Antibody Fv variants against a DUF2283 domain-containing protein

The starting design is an antibody Fv that sits across helices, loops and short strands of its target, a DUF2283 domain-containing protein from the TACK group. All structures and binding effects described here are computed, not measured.

Target sequence: MGLKTLLELLKGLIYSLERRCGIKLPREVTEVYLDEDHDLLFIRFSEPVRQEVGEPLPTRTPVTLFTEEGSGKITALEIIGISDLLEELFEEKLSRRL

Starting design: VH: QVQLVESGGGVVQPGRSLRLSCAASGFTFSSNQMHWVRQAPGKGLEWVAVIFVNEDFKYSVDSVKGRFTISRDNSKNTLFLQMNSLRAEDTAVYYCAKEGYDPLEDEIDMVWGQGTTVTVSS VL: QSVLTQPPSVSAAPGQKVTISCSGSSSIIGSGFISWYQQLPGTAPKLLIYDDEKRPSGIPDRFSGSKSGTSTTLGITGLQTGDEADYYCGTWVYSEKQIVFGGGTKLTVL

Here is the predicted structure of the unmutated complex.
């Protein structure tokens, strides 16, 4: 799998979260970290210059949105159960096709 | 085809309660966030409330907080709006709306019902 | 306070072009996705534009959307008498946990 294909899949995930949660997410991703053992995906949009504050997004799977205190700039996402989130976001549409 | 049918509207006195229902068909109800939007006679659209796929996440416009409660019964494909302590300014047509997203086509699907009328008058 | 401002009315002749503006603060327009809705007389609203500029399936390309700074615009070309309706902009304001609509614009086709 090439880097471009990975970035396209990540873009699709971000767009689906935007729609499901009603929030505009940054288009630039600076870092992606996958912990396969814990099914955790961490996405960095920008480095905070102040403390980050986390809040849950309205998904069934635990997704935490990080914003920089003061500015409110969105800096990161943390997804606990990325396999579950992918099923949550995409499974219904795939079911219709079957 | 997607269909949303509101019911439960009527004429009531201030301070009374009504419960609106929205029967849904033609889509996977439990996988869609649902909204109530109202429109007073001769006026524009006003969003009232949303309930997400995770039902712990529900929000409403400040003017109805503490009085209106949005809920859903996924086993019956039905959205509800419990309206307590009704006021004259709550008089409106109430629309049920679903917001869907097709990730394969990258397309928003937003469908509205035809509305049910609530009239609050003395 | 989050307010989206639209002109109360616009008009143009059949076949012509019209634009409808929707203005707000940079925190609303810049951080949200703007949708446009058409409400024909006596009917429920219908989605015309989402994500500032995208059309749902079934919406003809003579409807367009754009966003610049603190303003967003619905464009309609090749006006038809059937386009006579009320038009609303709207967006989810994440910080307020609510949808905000503009006041609506009545389009008259003369």
């Amino acid at each position: 799998m090439g880097l471009k294909t990975l970035l396209e899949l990540l873009k699709g995930l971000i767009y689906s979260l935007e729609r499901r949660c009603g929030i505009k997410l940054p288009r630039e991703v600076t870092e992606v970290y996958l912990d396969e053992d814990h099914d955790l995906l961490f996405i960095r949009f920008s480095e905070p210059v102040r403390q980050e504050v986390g809040e849950p997004l309205p998904t069934r799977t635990p997704v935490t949105l990080f914003t920089e205190e003061g500015s409110g700039k969105i800096t990161a996402l943390e997804i606990i159960g990325i396999s579950d989130l992918l099923e949550e976001l995409f499974e219904e549409k795939l079911s219709r096709r079957l | 085809q997607v269909q949303l049918v509101e019911s439960g509207g009527g004429v009531v006195q201030p301070g009374r309660s009504l419960r609106l229902s929205c029967a849904a068909s033609g889509f996977t109800f439990s996988s869609n966030q649902m909204h109530w939007v109202r429109q007073a006679p001769g006026k524009g659209l006003e969003w009232v409330a949303v309930i997400f796929v995770n039902e712990d996440f529900k929000y409403s416009v400040d003017s109805v907080k503490g009085r209106f409660t949005i809920s859903r019964d996924n086993s019956k494909n039905t959205l509800f709006l419990q309206m307590n302590s009704l006021r004259a300014e709550d008089t409106a047509v109430y629309y049920c709306a679903k917001e869907g997203y097709d990730p394969l086509e990258d397309e928003i699907d937003m469908v509205w019902g035809q509305g049910t009328t609530v009239t609050v008058s003395s | 306070q989050s307010v989206l401002t639209q002109p109360p009315s616009v008009s143009a002749a059949p076949g012509q072009k019209v634009t409808i503006s929707c203005s707000g603060s940079s925190s609303i327009i810049g951080s949200g996705f703007i949708s446009w809705y058409q409400q024909l007389p006596g009917t429920a609203p219908k989605l015309l534009i989402y994500d500032d500029e995208k059309r749902p399936s079934g919406i003809p390309d003579r409807f367009s959307g754009s966003k610049s700074g603190t303003s967003t615009t619905l464009g309609i070309t090749g006006l038809q008498t059937g386009d006579e309706a009320d038009y609303y902009c709207g967006t989810w304001v994440y910080s307020e946990k609510q949808i905000v609509f503009g006041g609506g614009t009545k389009l008259t086709v003369l």

Binder residues carry H: or L: for the heavy or light chain, and target residues have no prefix. Numbering is sequential along each chain and follows no antibody scheme.

In CDR-H2, H:F52 rests on C21 and P58, H:F57 covers P56 to P58, and H:N54 hydrogen-bonds to the T59 backbone. CDR-H3 lays H:Y101 against S16 and R19 and reaches F90 and K93. L:Y94 lies on I23, E55, L57 and L65, while L:D51 and L:K97 form salt bridges with R19 and E55, respectively. Each mutant is made from, and compared with, the best design so far, called the working design.

For H:Y101R+L:F33L, the predicted outcome is a large loss of affinity. Beforehand, H:Y101 contacts S16 and R19, and L:F33 contacts E18 and K24. The mutant cannot be placed reliably, so repulsion between the new arginine and R19 is only a possible cause.

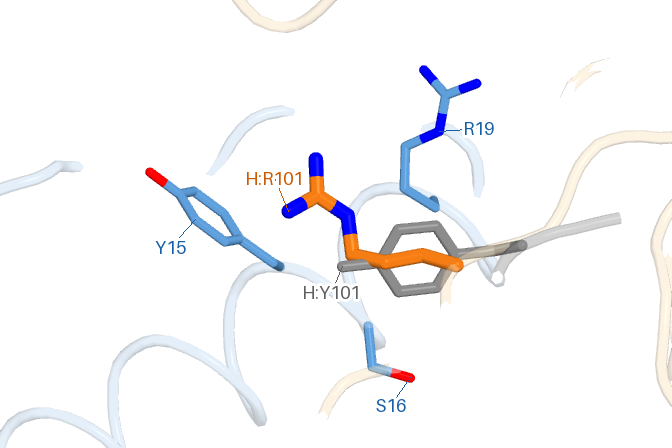
H:Y101R beside Y15, S16 and R19, with the old side chain gray, the new one orange and target residues blue. In every panel, a dashed line is a polar contact in that particular model; a bond that most other predictions lack is treated as absent in the text.

Carrying H:Y101N+H:L104Y+L:S31Y, the binder is predicted to bind less well than the working design. H:N101 hydrogen-bonds to R19, H:Y104 gains F90 and R97, and L:Y31 makes a backbone hydrogen bond with K24. However, position H:101 gives up S16, and H:I108 leaves R19. The new contacts may not repay the lost packing along this helix.

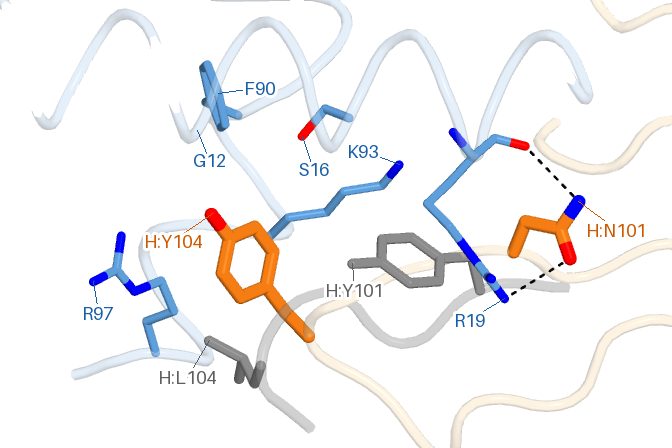
H:Y101N+H:L104Y near S16, R19, F90 and R97, with the old binder laid onto the new pose.

The computed affinity of L:G32R+L:D51Q falls far below that of the working design. The replacements remove the charge paired with R19 and put arginine where glycine grazes K24. No dependable pose emerges, but a more positive surface plausibly suits these basic residues poorly.

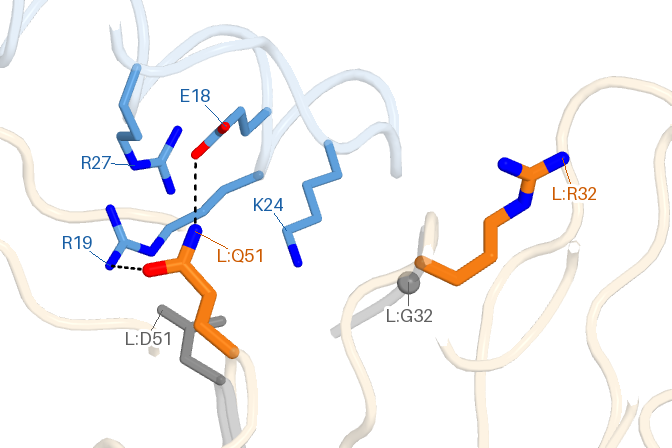
L:G32R+L:D51Q with E18, R19, K24 and R27.

For L:F33L+L:D51T, the prediction is essentially no change in affinity, and the working design is retained. Leucine keeps the contacts with E18 and K24, whereas threonine loses the salt bridge and hardly reaches R19. Neither the ring nor the bridge appears essential, which points toward H:Y101R as the cause of the first mutant's loss.

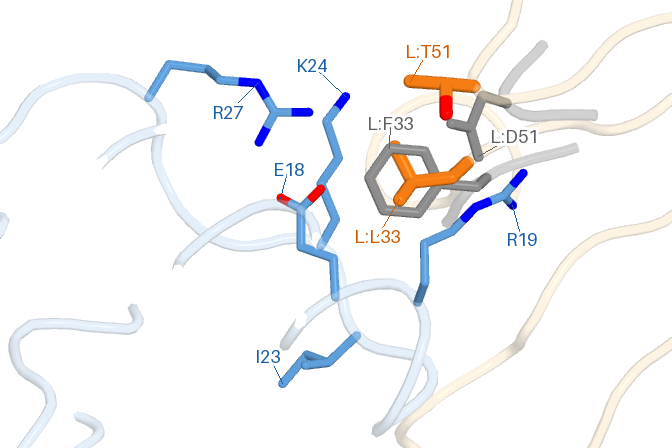
L:F33L+L:D51T with E18, R19 and K24.

With H:F52Y+L:W92Y+L:Y94K, the binder is expected to be severely impaired in binding. The original rings contact C21 and P58, the G22 backbone, and the patch around I23 and L57, respectively. The mutant's placement is uncertain. Lysine on a largely nonpolar patch could be costly, as could losing the tryptophan's hydrogen bond to G22.

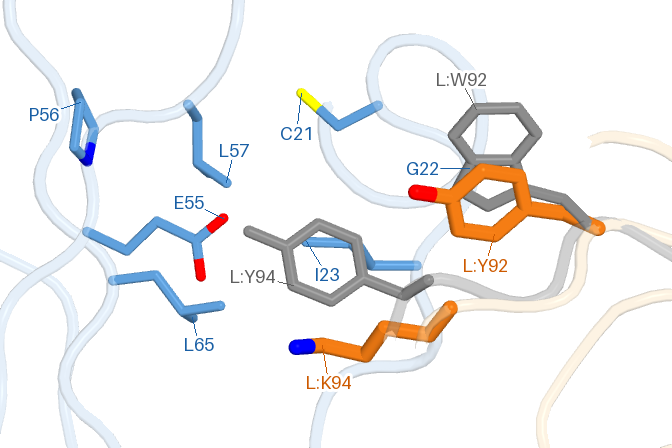
L:W92Y+L:Y94K near G22, I23, E55, L57 and L65.

The modelled affinity of H:N32G+H:D102K+L:G30N shows no real departure from the working design, and the mutant is not kept. Position H:32 loses a marginal contact with E92, H:102 draws back from K93, and L:30 loses its backbone hydrogen bond to K24. These contacts seem to contribute little here.

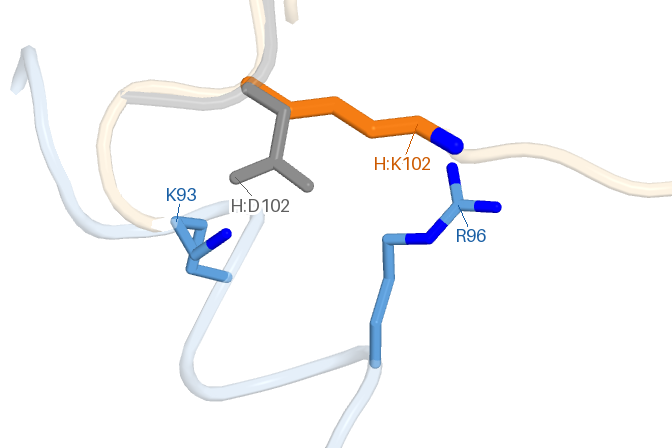
H:D102K beside K93 and R96.

For H:F27V+L:Y94W, predicted affinity is about the same, so neither replacement is adopted. Position H:27 has no stable contact in either form. Tryptophan keeps I23, E55 and L57, exchanges L65 for P58, and lacks the hydrogen bond to E55, suggesting that an aromatic face matters more than the tyrosine hydroxyl.

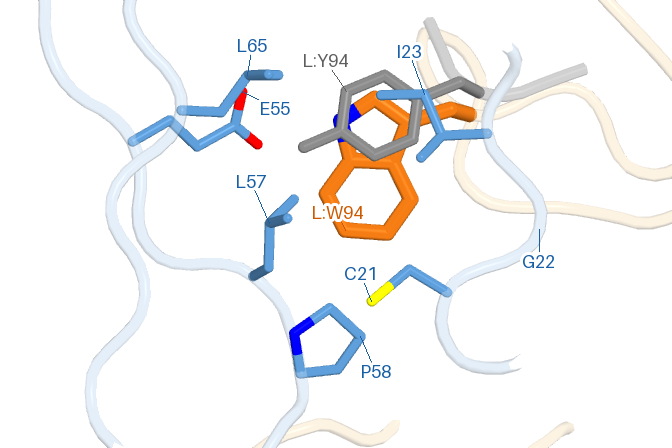
L:Y94W among I23, E55, L57, P58 and L65.

Carrying H:I108Y+L:G32S+L:Y94F, the binder is predicted to be greatly improved in binding and becomes the working design. L:F94 keeps the tyrosine's packing without its bond to E55. H:Y108 touches R19 less than isoleucine does, L:32 remains marginal at K24, and H:Q33 gains a hydrogen bond to the R20 backbone. Phenylalanine may avoid the cost of burying a hydroxyl, but no single replacement can be credited.

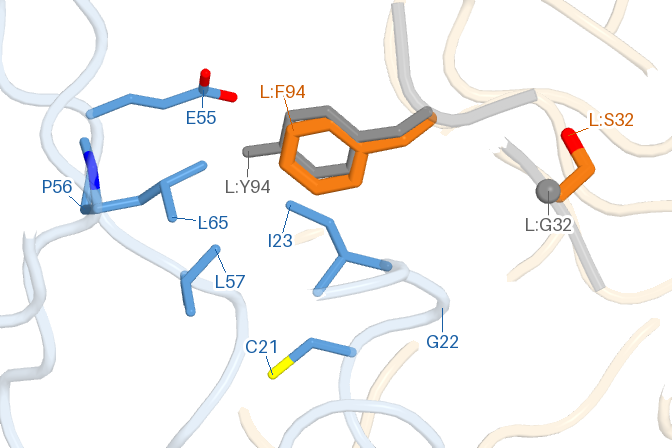
L:G32S+L:Y94F with I23, E55, L57 and L65.

Computed affinity for H:F52S+H:N54L+L:F94L declines steeply from the new working design, and no reliable pose is found. The replacements remove the ring on P58, the amide at the T59 backbone and the ring on the I23 patch. Smaller side chains at the two aromatic positions probably cover these surfaces poorly.

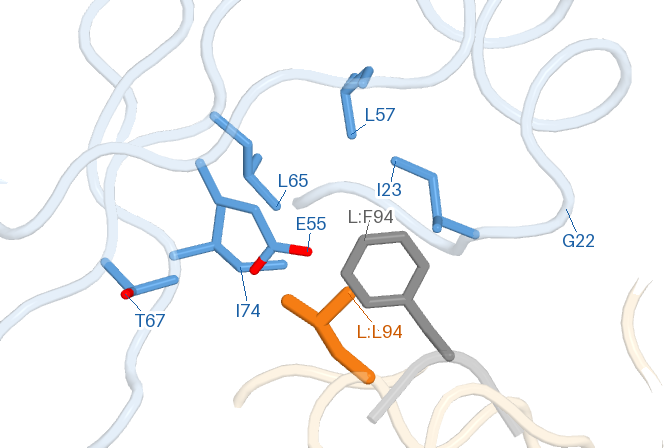
L:F94L among I23, E55, L57 and L65.

For H:L104D+L:S32Y, the predicted outcome is a loss of affinity. In the working design, H:L104 now lies against F90, K93 and R97, whereas aspartate only skims the latter two despite its complementary charge. L:Y32 makes just glancing contacts with G22 and K24. Lost nonpolar packing may contribute, as may the loss of the H:D102 salt bridge to K93 and the L:W92 hydrogen bond to G22.

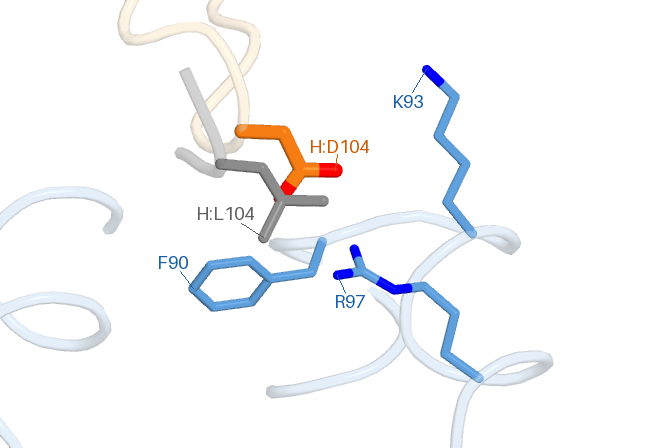
H:L104D beside F90, K93 and R97.

With H:Q33N+L:S31G, the binder is expected to bind better, and both replacements enter the working design. Glutamine hydrogen-bonds to the backbones of R19 and R20, the shorter asparagine only to that of R20. Position L:31 stays marginal, but backbone hydrogen bonds appear from H:Y101 to R20 and from L:G30 to K24. The smaller residues may let the loops settle more favorably.

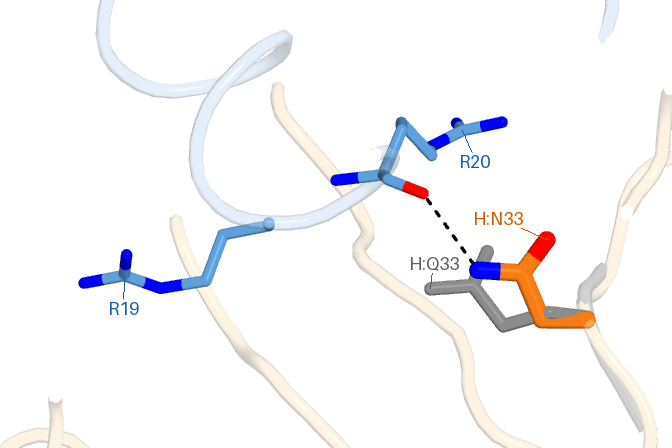
H:Q33N beside R19 and R20.

The modelled affinity of H:N33Q+H:Y108I+L:F94Y drops far below that of the working design. These reversions restore isoleucine packing on R19 and the tyrosine bond to E55, but H:33 and H:Y101 lose their bonds to R20, and L:F33 leaves R19. Because L:G31 and L:S32 remain, the CDR-L1 replacements alone appear insufficient for the earlier gains.

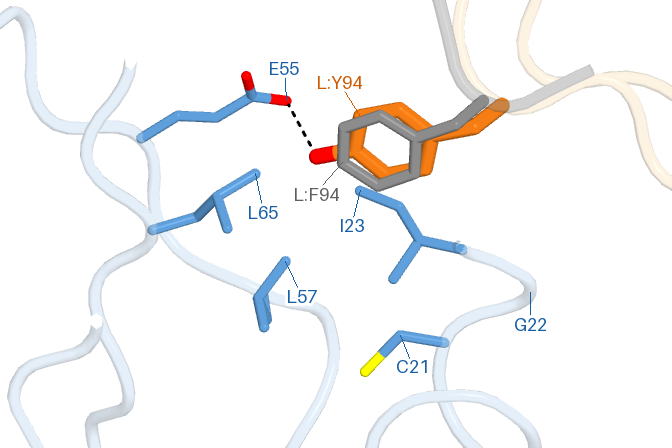
L:F94Y among I23, E55, L57 and L65.

For L:D51Y+L:K97R, a large loss of affinity is predicted. Arginine preserves the salt bridge to E55, while tyrosine trades the bridge to R19 for packing. H:D106 now pairs with R19, and H:Y101 loses its bond to R20. Since threonine is tolerated at L:51 in an earlier mutant, added bulk at either position is a likelier cause than the missing charge alone.

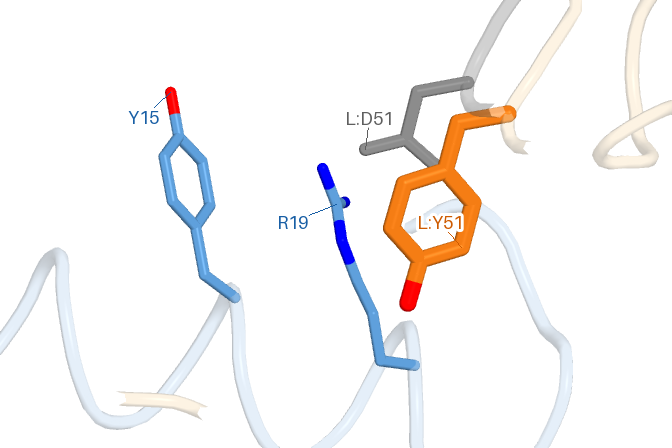
L:D51Y beside Y15 and R19.

Carrying H:Y101R+H:L104I, the binder is impaired in predicted binding. H:R101 still contacts R19 but brings a like charge close to it and loses S16. Isoleucine keeps K93 and shifts from R97 to L94, while H:N33 loses its bond to R20. Charge repulsion again fits, although its effect is not isolated.

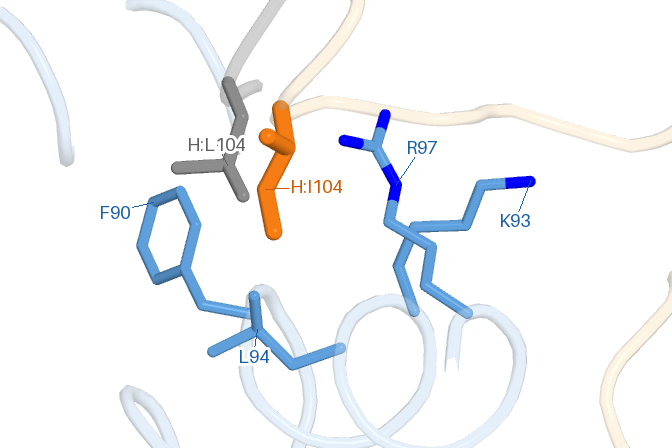
H:L104I with F90, K93, L94 and R97.

The computed affinity of H:F57N+H:L104D shows a sharp decline from the working design. Small polar residues replace the ring covering P56 to P58 and the leucine lying along K93 and R97. Without a trustworthy pose, lost nonpolar packing at both sites remains an inference.

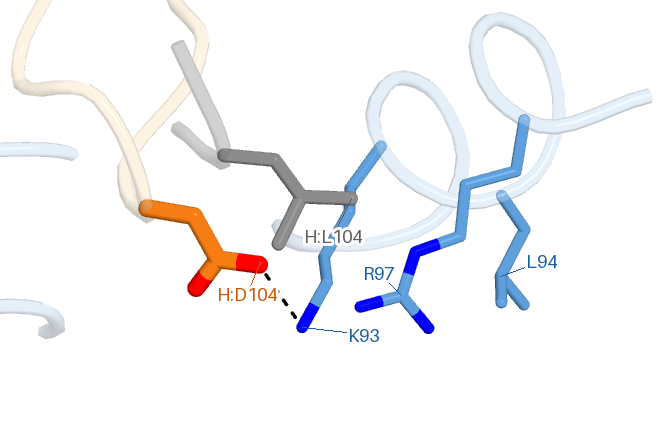
H:L104D with K93, L94 and R97.

For H:Y101N+H:L104F, the prediction is a loss of affinity. Phenylalanine keeps K93 and R97 and adds F90, but asparagine retains only R19, losing S16 and the backbone bond to R20. L:G30 also loses its bond to K24. As before, a ring at H:104 does not appear to compensate for removing the one at H:101.

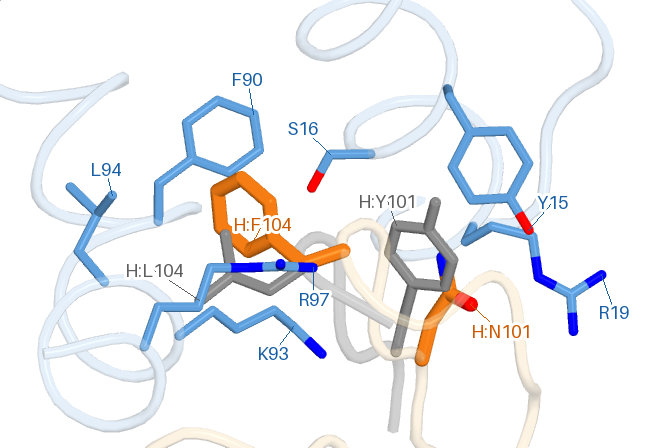
H:Y101N+H:L104F near S16, R19, F90, K93 and R97.

The best design overall carries H:Q33N+H:I108Y+L:S31G+L:G32S+L:Y94F. It is predicted to bind far better than the starting design, and its interface is modelled with confidence.

Final design: VH: QVQLVESGGGVVQPGRSLRLSCAASGFTFSSNNMHWVRQAPGKGLEWVAVIFVNEDFKYSVDSVKGRFTISRDNSKNTLFLQMNSLRAEDTAVYYCAKEGYDPLEDEYDMVWGQGTTVTVSS VL: QSVLTQPPSVSAAPGQKVTISCSGSSSIIGGSFISWYQQLPGTAPKLLIYDDEKRPSGIPDRFSGSKSGTSTTLGITGLQTGDEADYYCGTWVFSEKQIVFGGGTKLTVL

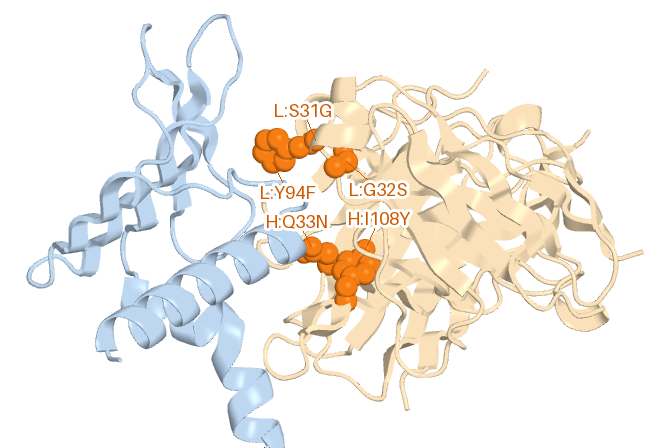
The whole final complex, with the target pale blue, the binder pale orange and side chains that differ from the start as orange spheres.

Against this target, the predictions favor aromatic cover of the nonpolar surfaces: phenylalanine at L:94 on I23, L57 and L65, and at H:52 and H:57 around P58. Along the helix bearing R19 and R20, they favor tyrosine at H:101 and a short amide at H:33 that bonds to the target backbone, alongside H:Y108 and small residues at L:31 and L:32. Leucine at H:104 suits the aliphatic stems of K93 and R97. Salt bridges from H:D102, H:E105 and L:D51 meet R96, R97 and R19, respectively, although the acids at H:102 and L:51 appear dispensable in the starting design.

The predictions disfavor added positive charge near R19 or K24, lysine at L:94, aspartate at H:104, a bulky ring at L:51, and small polar residues in place of the interface aromatics. Every mutant combines replacements, so these preferences are better supported as combinations than as rules for single positions.